Engineer: This site on the flowering-plant protein translation factor SUI1 homolog mixes charged and oily side chains, across both helices and loops. How can a nanobody cover the oily parts while accommodating the charges?

The target sequence is: MPAAGSPDPFADDDALPPSSSFDPFADDAAAGADDAYVHLRVQQRNGRKTLTTVQGLSAGYNYAKVLRDLKRELCCNGTLVEDKELGNVIQLQGDHRKRVAGFLAKAGLAKTDCIKVHGF

The starting binder is: QLQLVESGGGLVQAGGSLRLSCTASGSTFEIGWFRQGPGKEREFVASINEYNGRTYYADSVKGRFTISRDNAKNTLYLQMNSLKSEDTAVYYCAAITFVGGGRVEEHWGKGTRVTVSS

Backbone model:
Amino acid sequence: MPAAGSPDPFADDDALPPSSSFDPFADDAAAGADDAYVHLRVQQRNGRKTLTTVQGLSAGYNYAKVLRDLKRELCCNGTLVEDKELGNVIQLQGDHRKRVAGFLAKAGLAKTDCIKVHGF
Amino acid sequence: QLQLVESGGGLVQAGGSLRLSCTASGSTFEIGWFRQGPGKEREFVASINEYNGRTYYADSVKGRFTISRDNAKNTLYLQMNSLKSEDTAVYYCAAITFVGGGRVEEHWGKGTRVTVSS
């Protein structure tokens, strides 16, 4: 059976999708991912817990699955919030900006160049 | 461990159609088809991203093959139309899962044989 893709080893938190010489997911991720910016921010509510927000994913995405998989991968609570101006915004407990950026890129949901990590 | 089971392969005349199925035993985020023809390297055929539903096709099959997903049955389909002799291959279902820590794993089925006769 073919070997797993070989991710870039110095990108342990990486935004790179899995790849091999026959892994078109890497090529299709670059070609098929949205060019719109996705914004990752942290905020603190009422001097309490830090939240990571994910804004800018297309409205047609399966947000329930994205949120479920993010919560599992990050071992954190999270919720989906509808905002009149911003659309659907994912909220995650804690500061997960770096790991969320890696997840979005590996999942093919956003190009690395289009992920804006604020507050770094 | 994720299991992928293909079915639907067989012998078909050139110009004919077949529909392949792949049933997954668990959740994936990207799932698709690869094929390996006689004496050739394995090549990508088509895939679908489970988060946004986008599909991707190799140039050699665009317009002839259609990938689709039945989420209720956790089953992936490949509708192959206008088959050509060069489509003869073993077709493998493949999927990628997150396995924690930002790491991913590839999973492969055993394959199903498609033979296109002229």
């Amino acid at each position: 059976m073919p070997a797993a893709g070989s991710p870039d080893p110095f990108a342990d938190d990486d935004a790179l999708p899995p790849s091999s010489s026959f892994d078109p997911f890497a090529d299709d991720a670059a070609a098929g991912a949205d060019d719109a910016y996705v914004h990752l921010r942290v905020q603190q509510r009422n001097g309490r817990k830090t939240l990571t927000t994910v804004q800018g994913l297309s409205a047609g995405y399966n947000y329930a699955k994205v949120l479920r998989d993010l919560k599992r991968e990050l071992c954190c609570n999270g919720t989906l919030v509808e905002d009149k101006e911003l659309g659907n915004v994912i909220q995650l407990q804690g500061d997960h900006r770096k790991r969320v950026a890696g997840f979005l890129a590996k999942a093919g949901l956003a190009k690395t160049d289009c992920i804006k990590v604020h507050g770094f | 461990q994720l299991q992928l089971v293909e079915s639907g392969g067989g012998l078909v005349q050139a110009g004919g159609s077949l529909r392949l199925s792949c049933t997954a035993s668990g959740s994936t985020f990207e799932i698709g088809w690869f094929r390996q023809g006689p004496g050739k390297e394995r090549e990508f055929v088509a895939s679908i991203n489970e988060y946004n539903g986008r599909t991707y096709y190799a140039d050699s099959v665009k317009g002839r093959f259609t990938i689709s997903r039945d989420n209720a049955k956790n089953t992936l389909y490949l509708q192959m139309n206008s088959l050509k002799s060069e489509d003869t291959a073993v077709y493998y279902c493949a999927a990628i899962t997150f396995v924690g820590g930002g790491r991913v794993e590839e999973h492969w089925g055993k394959g199903t044989r498609v033979t296109v006769s002229s």

Analyst: We can compare variants, each made from the best design so far. All structures here are modelled, and every verdict on binding is computed rather than measured.

Engineer: What does Asn49Tyr/Tyr56Val do to the binder?

Analyst: The calculation has no preference, so the start stands. Tyr49 extends its hydrogen bonding from the backbone of target Ala107 to Gly108 and Leu109. But the pose shifts, Val56 no longer reaches target Gly32, and binder Arg54 loses its bonds to target Gly32 and Asp34. Gains and losses may cancel.

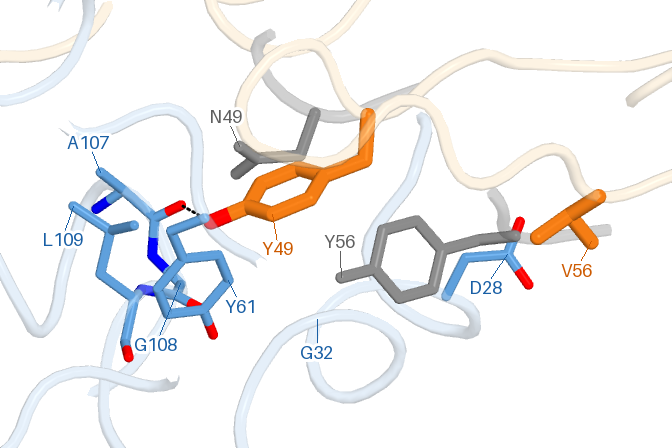
Asn49Tyr/Tyr56Val, with old side chains in gray, new ones in orange, and target residues including Gly32 and Ala107 in blue. Here and below, any dashes link polar atoms that lie close in one sampled model; some don't hold up in repeat predictions, and the text doesn't count them.

Engineer: And Arg103Lys/Val104Trp?

Analyst: That is expected to hurt and is dropped. Trp104 reaches target Ser21, Phe22, Asp23 and Lys106, but binder Lys103 finds no lasting partner, and binder Gly102 loses its backbone hydrogen bond to target Lys106. More contact need not mean a better fit.

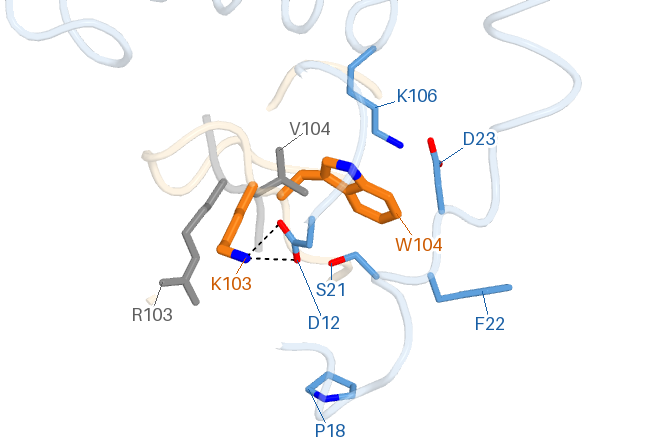
Arg103Lys/Val104Trp with target Ser21, Phe22, Asp23 and Lys106.

Engineer: How does Gly101Asp fare?

Analyst: It is predicted to be neutral and is not kept. The pose moves, but aspartate, like glycine, only grazes target Glu73 and Arg99.

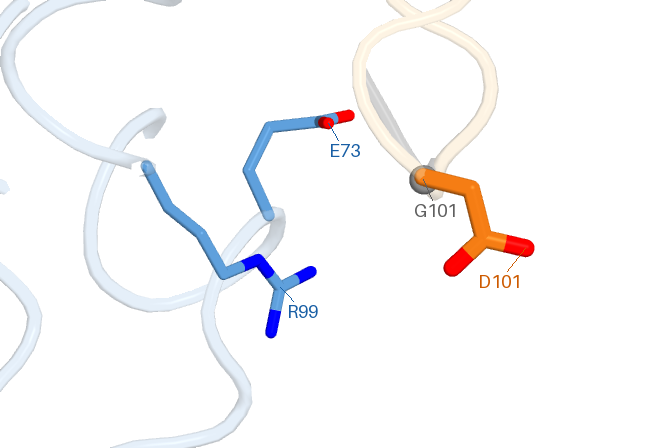
Gly101Asp with target Glu73 and Arg99, the old binder overlaid on the new pose.

Engineer: What about Ser27Glu?

Analyst: No real change is expected, so serine stays. A hydrogen bond to target Lys65 becomes salt bridges with Lys65 and Arg68. The new carboxylate also approaches target Asp69, and repulsion may offset the gain.

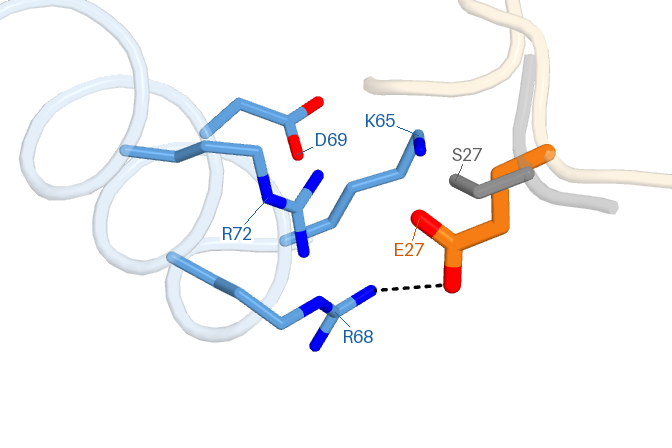
Ser27Glu with target Lys65, Arg68 and Asp69.

Engineer: Asn52Phe/Val99Tyr?

Analyst: The calculation strongly disfavors it. Phe52 keeps contact with target Tyr61 and adds Gly32, while binder Tyr99, like valine, hardly meets target Glu73. The pose shifts and binder Arg54 loses its salt bridge, but that loss is tolerated with Asn49Tyr/Tyr56Val, so the large penalty remains unexplained.

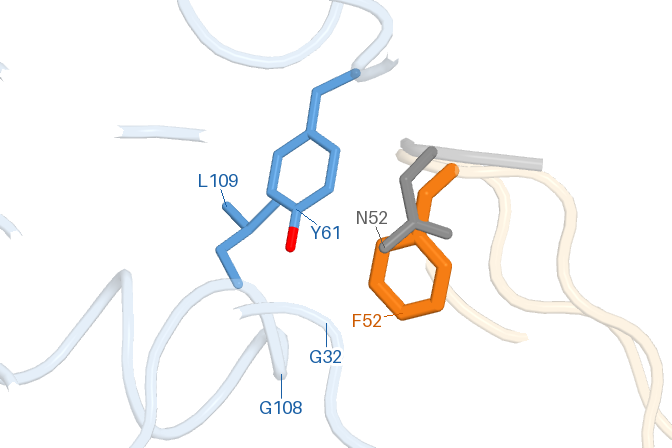
Asn52Phe with target Gly32 and Tyr61.

Engineer: What comes of Glu30Tyr/Gly102Lys?

Analyst: It is expected to hurt, leaving the start in place. Tyr30 still lies against target Phe25 and adds a hydrogen bond to the Ala107 backbone. Binder positions 100 and 102 lose their backbone bonds to target Glu73, although Gly101 gains one. Either edit could be responsible.

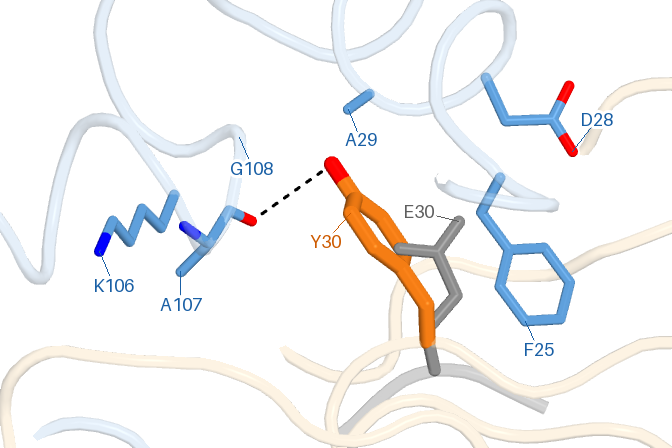
Glu30Tyr with target Phe25 and Ala107.

Engineer: And Glu50Phe?

Analyst: This is favored by the calculation and becomes the best design so far. Both side chains rest against target Lys65, but the pose adjusts and the backbone of binder Gly101 gains a hydrogen bond to target Glu73. The benefit may therefore be indirect.

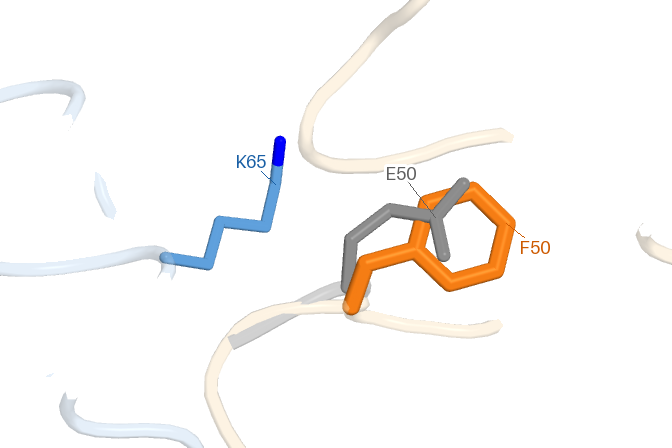
Glu50Phe with target Lys65.

Engineer: How about Gly100Tyr/Gly101Gln?

Analyst: The pair is expected to hurt badly and is discarded. Both glycines bond through their backbones to Glu73, on a target helix, whereas their replacements only brush it. Glycine permits unusual backbone angles, which this binder loop may need at one position or both.

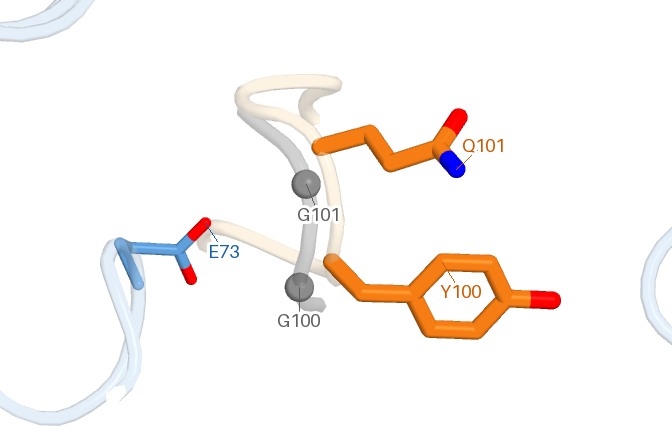
Gly100Tyr/Gly101Gln with target Glu73, the old binder overlaid on the new pose.

Engineer: Arg54His/Gly101Asn?

Analyst: The calculation rates it about level, so neither edit is kept. His54 gives up arginine's hydrogen bond to target Gly32 and salt bridge with Asp34, suggesting these are dispensable. Binder Asn101 retains a backbone bond to target Glu73 and adds a hydrogen bond to target Arg99, which could also compensate.

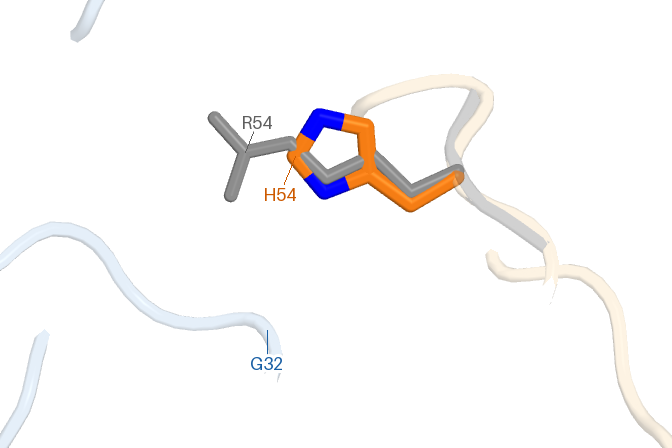
Arg54His with target Gly32, the old binder overlaid on the new pose.

Engineer: What happens with Glu30Phe/Ala95Ile?

Analyst: It is heavily disfavored by the calculation. Binder position 30 moves from target Phe25 to Pro24, and Ile95 loses alanine's faint contact with that phenylalanine. Binder Ser47, Phe50 and Tyr56 also lose packing, so the added bulk may displace the binder. Both edits are dropped.

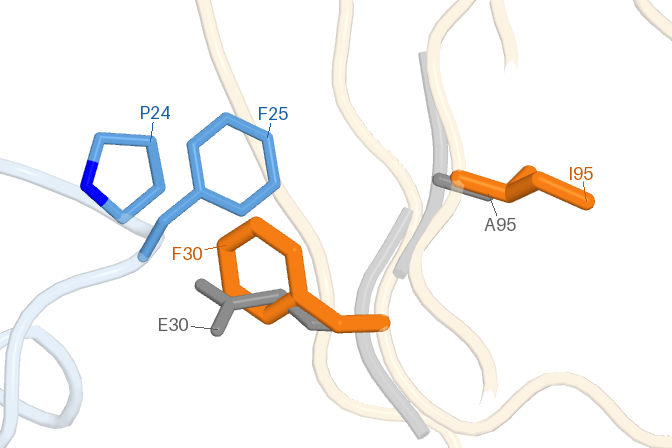
Glu30Phe/Ala95Ile with target Pro24 and Phe25, the old binder overlaid on the new pose.

Engineer: And Tyr51Ala?

Analyst: That is expected to hurt severely, so tyrosine stays. Tyr51 nestles among target Lys65, Val66, Asp69, Phe103, Ala107 and Leu109, hydrogen bonds to Asp69, and pairs backbones with Asn62. With alanine, the binder cannot be placed reliably, suggesting that the ring anchors it against these helices.

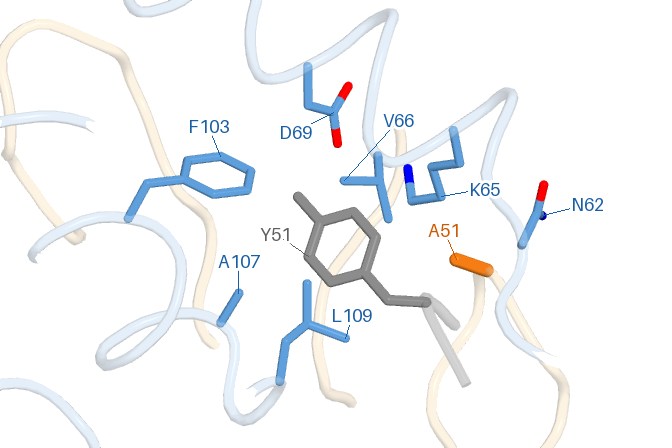
Tyr51Ala overlaid on the earlier pose, with target Val66, Asp69, Phe103 and Leu109.

Engineer: What of Phe50Glu/Ile96Lys?

Analyst: The calculation favors it, and both edits carry forward. Position 50 returns to glutamate, still against target Lys65. Binder Lys96 preserves isoleucine's packing with target Phe25 and adds a salt bridge to Asp23. A hydrocarbon stem with a positive tip plausibly suits this aromatic, acidic loop, though its effect is not isolated.

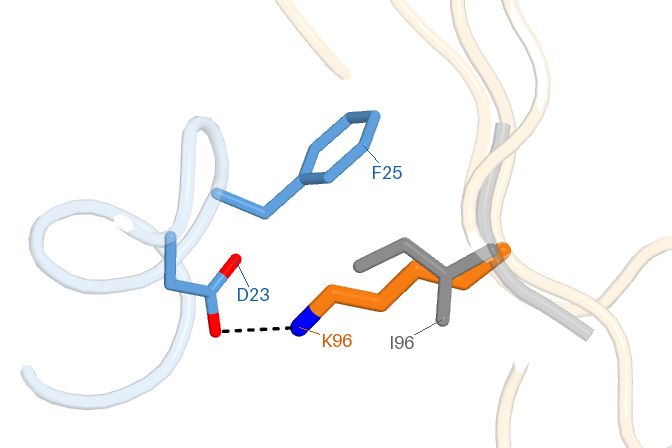
Ile96Lys with target Asp23 and Phe25, the old binder overlaid on the new pose.

Engineer: Tyr51Val/Lys96Met?

Analyst: This design is sharply disfavored by the calculation and set aside. No trustworthy pose emerges. Valine lacks the reach and hydroxyl that tyrosine offers the target helices, and methionine cannot form a salt bridge with target Asp23. Both losses may contribute.

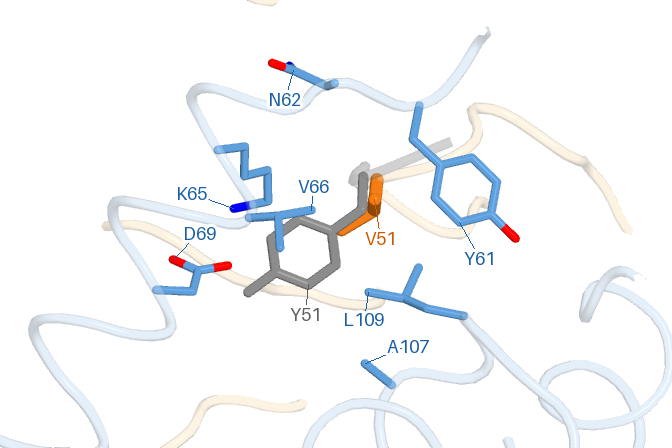
Tyr51Val with target Lys65, Val66 and Asp69.

Engineer: How does Glu50Leu/Arg103Gly compare?

Analyst: It is predicted to make little difference and is not adopted. Leucine meets target Lys65 as glutamate does, and binder position 103 stays peripheral. Binder Arg54 gains packing with target Gly32, while binder Gly101 loses a bond to target Glu73.

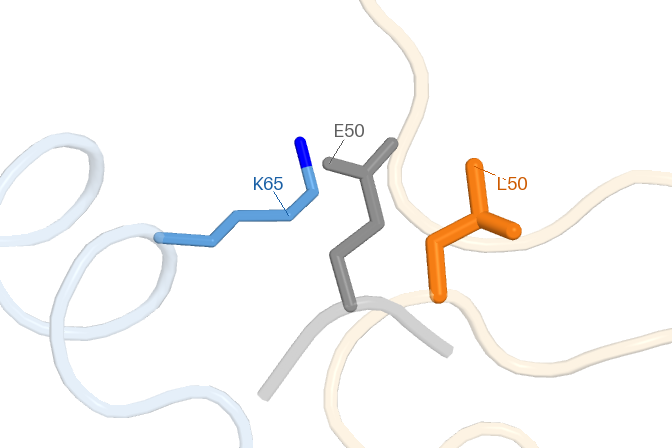
Glu50Leu with target Lys65.

Engineer: And Gly100Ile/Glu106Asp?

Analyst: The calculation disfavors it, so neither is kept. Binder Asp106, like glutamate, sits against target Pro24 and near the like charge of Asp23. Binder positions 98, 100 and 101 all lose contacts with target Glu73, which suggests, without proving, that replacing Gly100 is the problem.

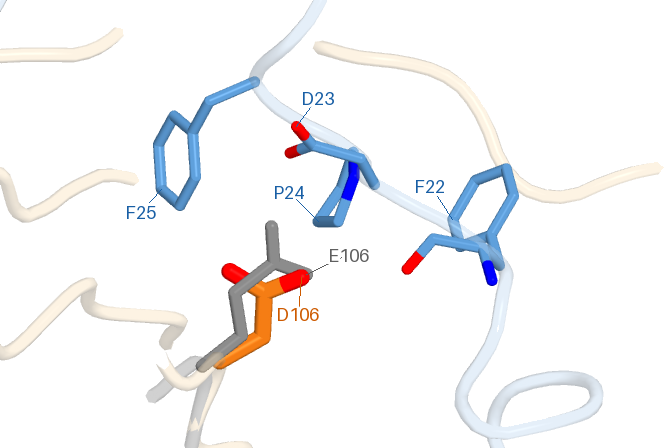
Glu106Asp with target Asp23 and Pro24, the old binder overlaid on the new pose.

Engineer: What about Glu30Val/Asn52Thr?

Analyst: It is expected to help, giving a new best design so far. Val30 keeps contact with target Phe25 while removing a negative charge near target Asp28. Thr52 meets target Tyr61 as asparagine does, and the shifted pose brings binder Phe44 against target Pro24. Reduced repulsion is a plausible reason, but the edits cannot be separated.

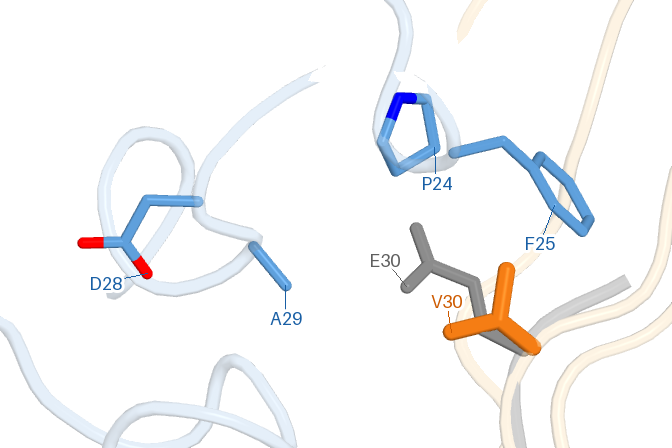
Glu30Val with target Pro24, Phe25 and Asp28.

Engineer: Phe98Trp?

Analyst: The calculation is indifferent, and phenylalanine stays. Both rings contact target Glu73, Phe103, Lys106 and Ala107. Tryptophan adds target Asp69, but binder Tyr51 loses target Phe103, perhaps an even trade.

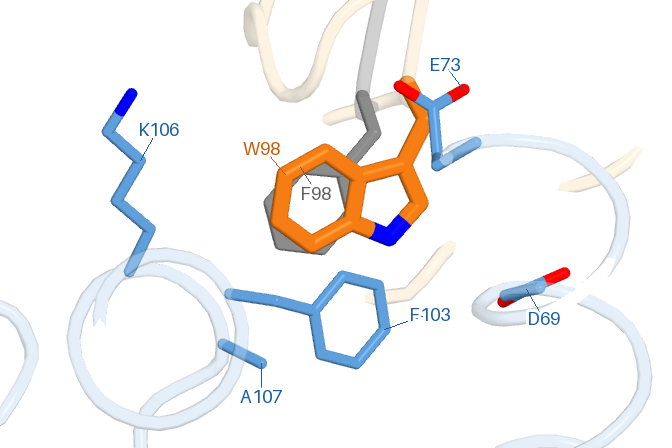
Phe98Trp with target Asp69, Glu73 and Phe103.

Engineer: And Tyr51Ser/Lys96Trp?

Analyst: That is expected to hurt greatly. Ser51 keeps only the backbone bond to target Asn62, and Trp96 leaves target Phe25 for Phe22 and Pro24. The pose shifts, also separating binder Phe98 from target Glu73. This fits an anchoring role for Tyr51, though tryptophan may add to the cost.

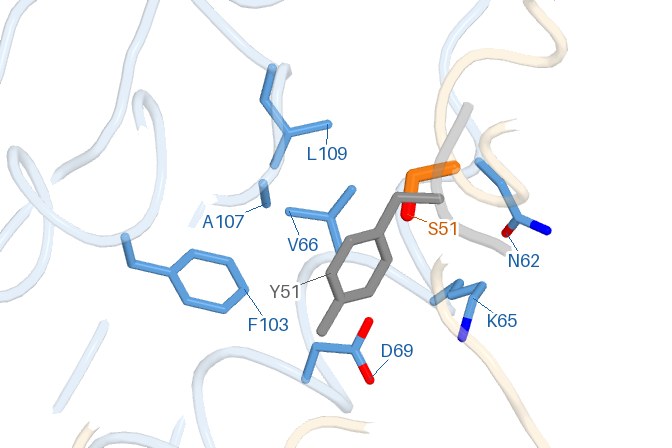
Tyr51Ser with target Asn62, Val66 and Asp69.

Engineer: Which design is best overall?

Analyst: The one carrying Glu30Val/Asn52Thr/Ile96Lys, which the calculation favors far above the start and models with a confident interface.

Its sequence is: QLQLVESGGGLVQAGGSLRLSCTASGSTFVIGWFRQGPGKEREFVASINEYTGRTYYADSVKGRFTISRDNAKNTLYLQMNSLKSEDTAVYYCAAKTFVGGGRVEEHWGKGTRVTVSS

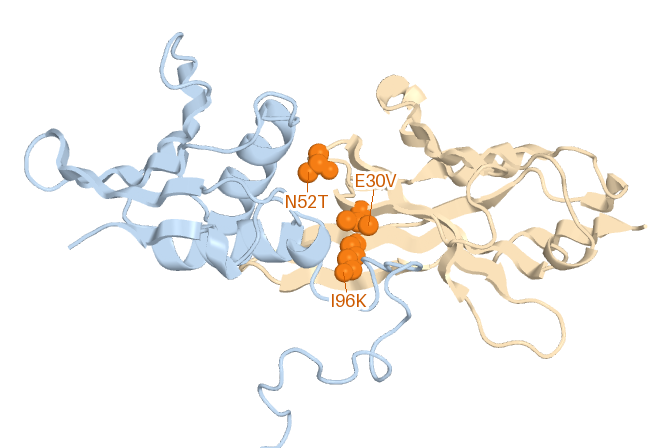
The final complex, with the target pale blue, the binder pale orange, and side chains differing from the start as orange spheres.

Engineer: So what does this target want from a binder?

Analyst: Against the target helices, the predictions favor tyrosine at binder position 51, supplying broad packing and a hydrogen bond, alongside phenylalanine or tryptophan at 98. They also favor a glycine-rich loop at binder positions 100 to 102, presenting its backbone to target Glu73, although 101 tolerates aspartate or asparagine.

Around target Phe25, the favored designs have compact, uncharged valine at binder position 30 and lysine at 96. In the final model that lysine bonds to the backbone of target Pro24, so its salt bridge may be optional. Against target Tyr61, they keep a small polar residue at binder position 52.

The predictions argue against shrinking binder Tyr51 and, from paired edits only, against bulk at binder position 100 or aromatic rings at 30. Extra salt bridges or larger side chains are not automatically expected to strengthen binding, since their value appears to depend on nearby charges and on the contacts they displace.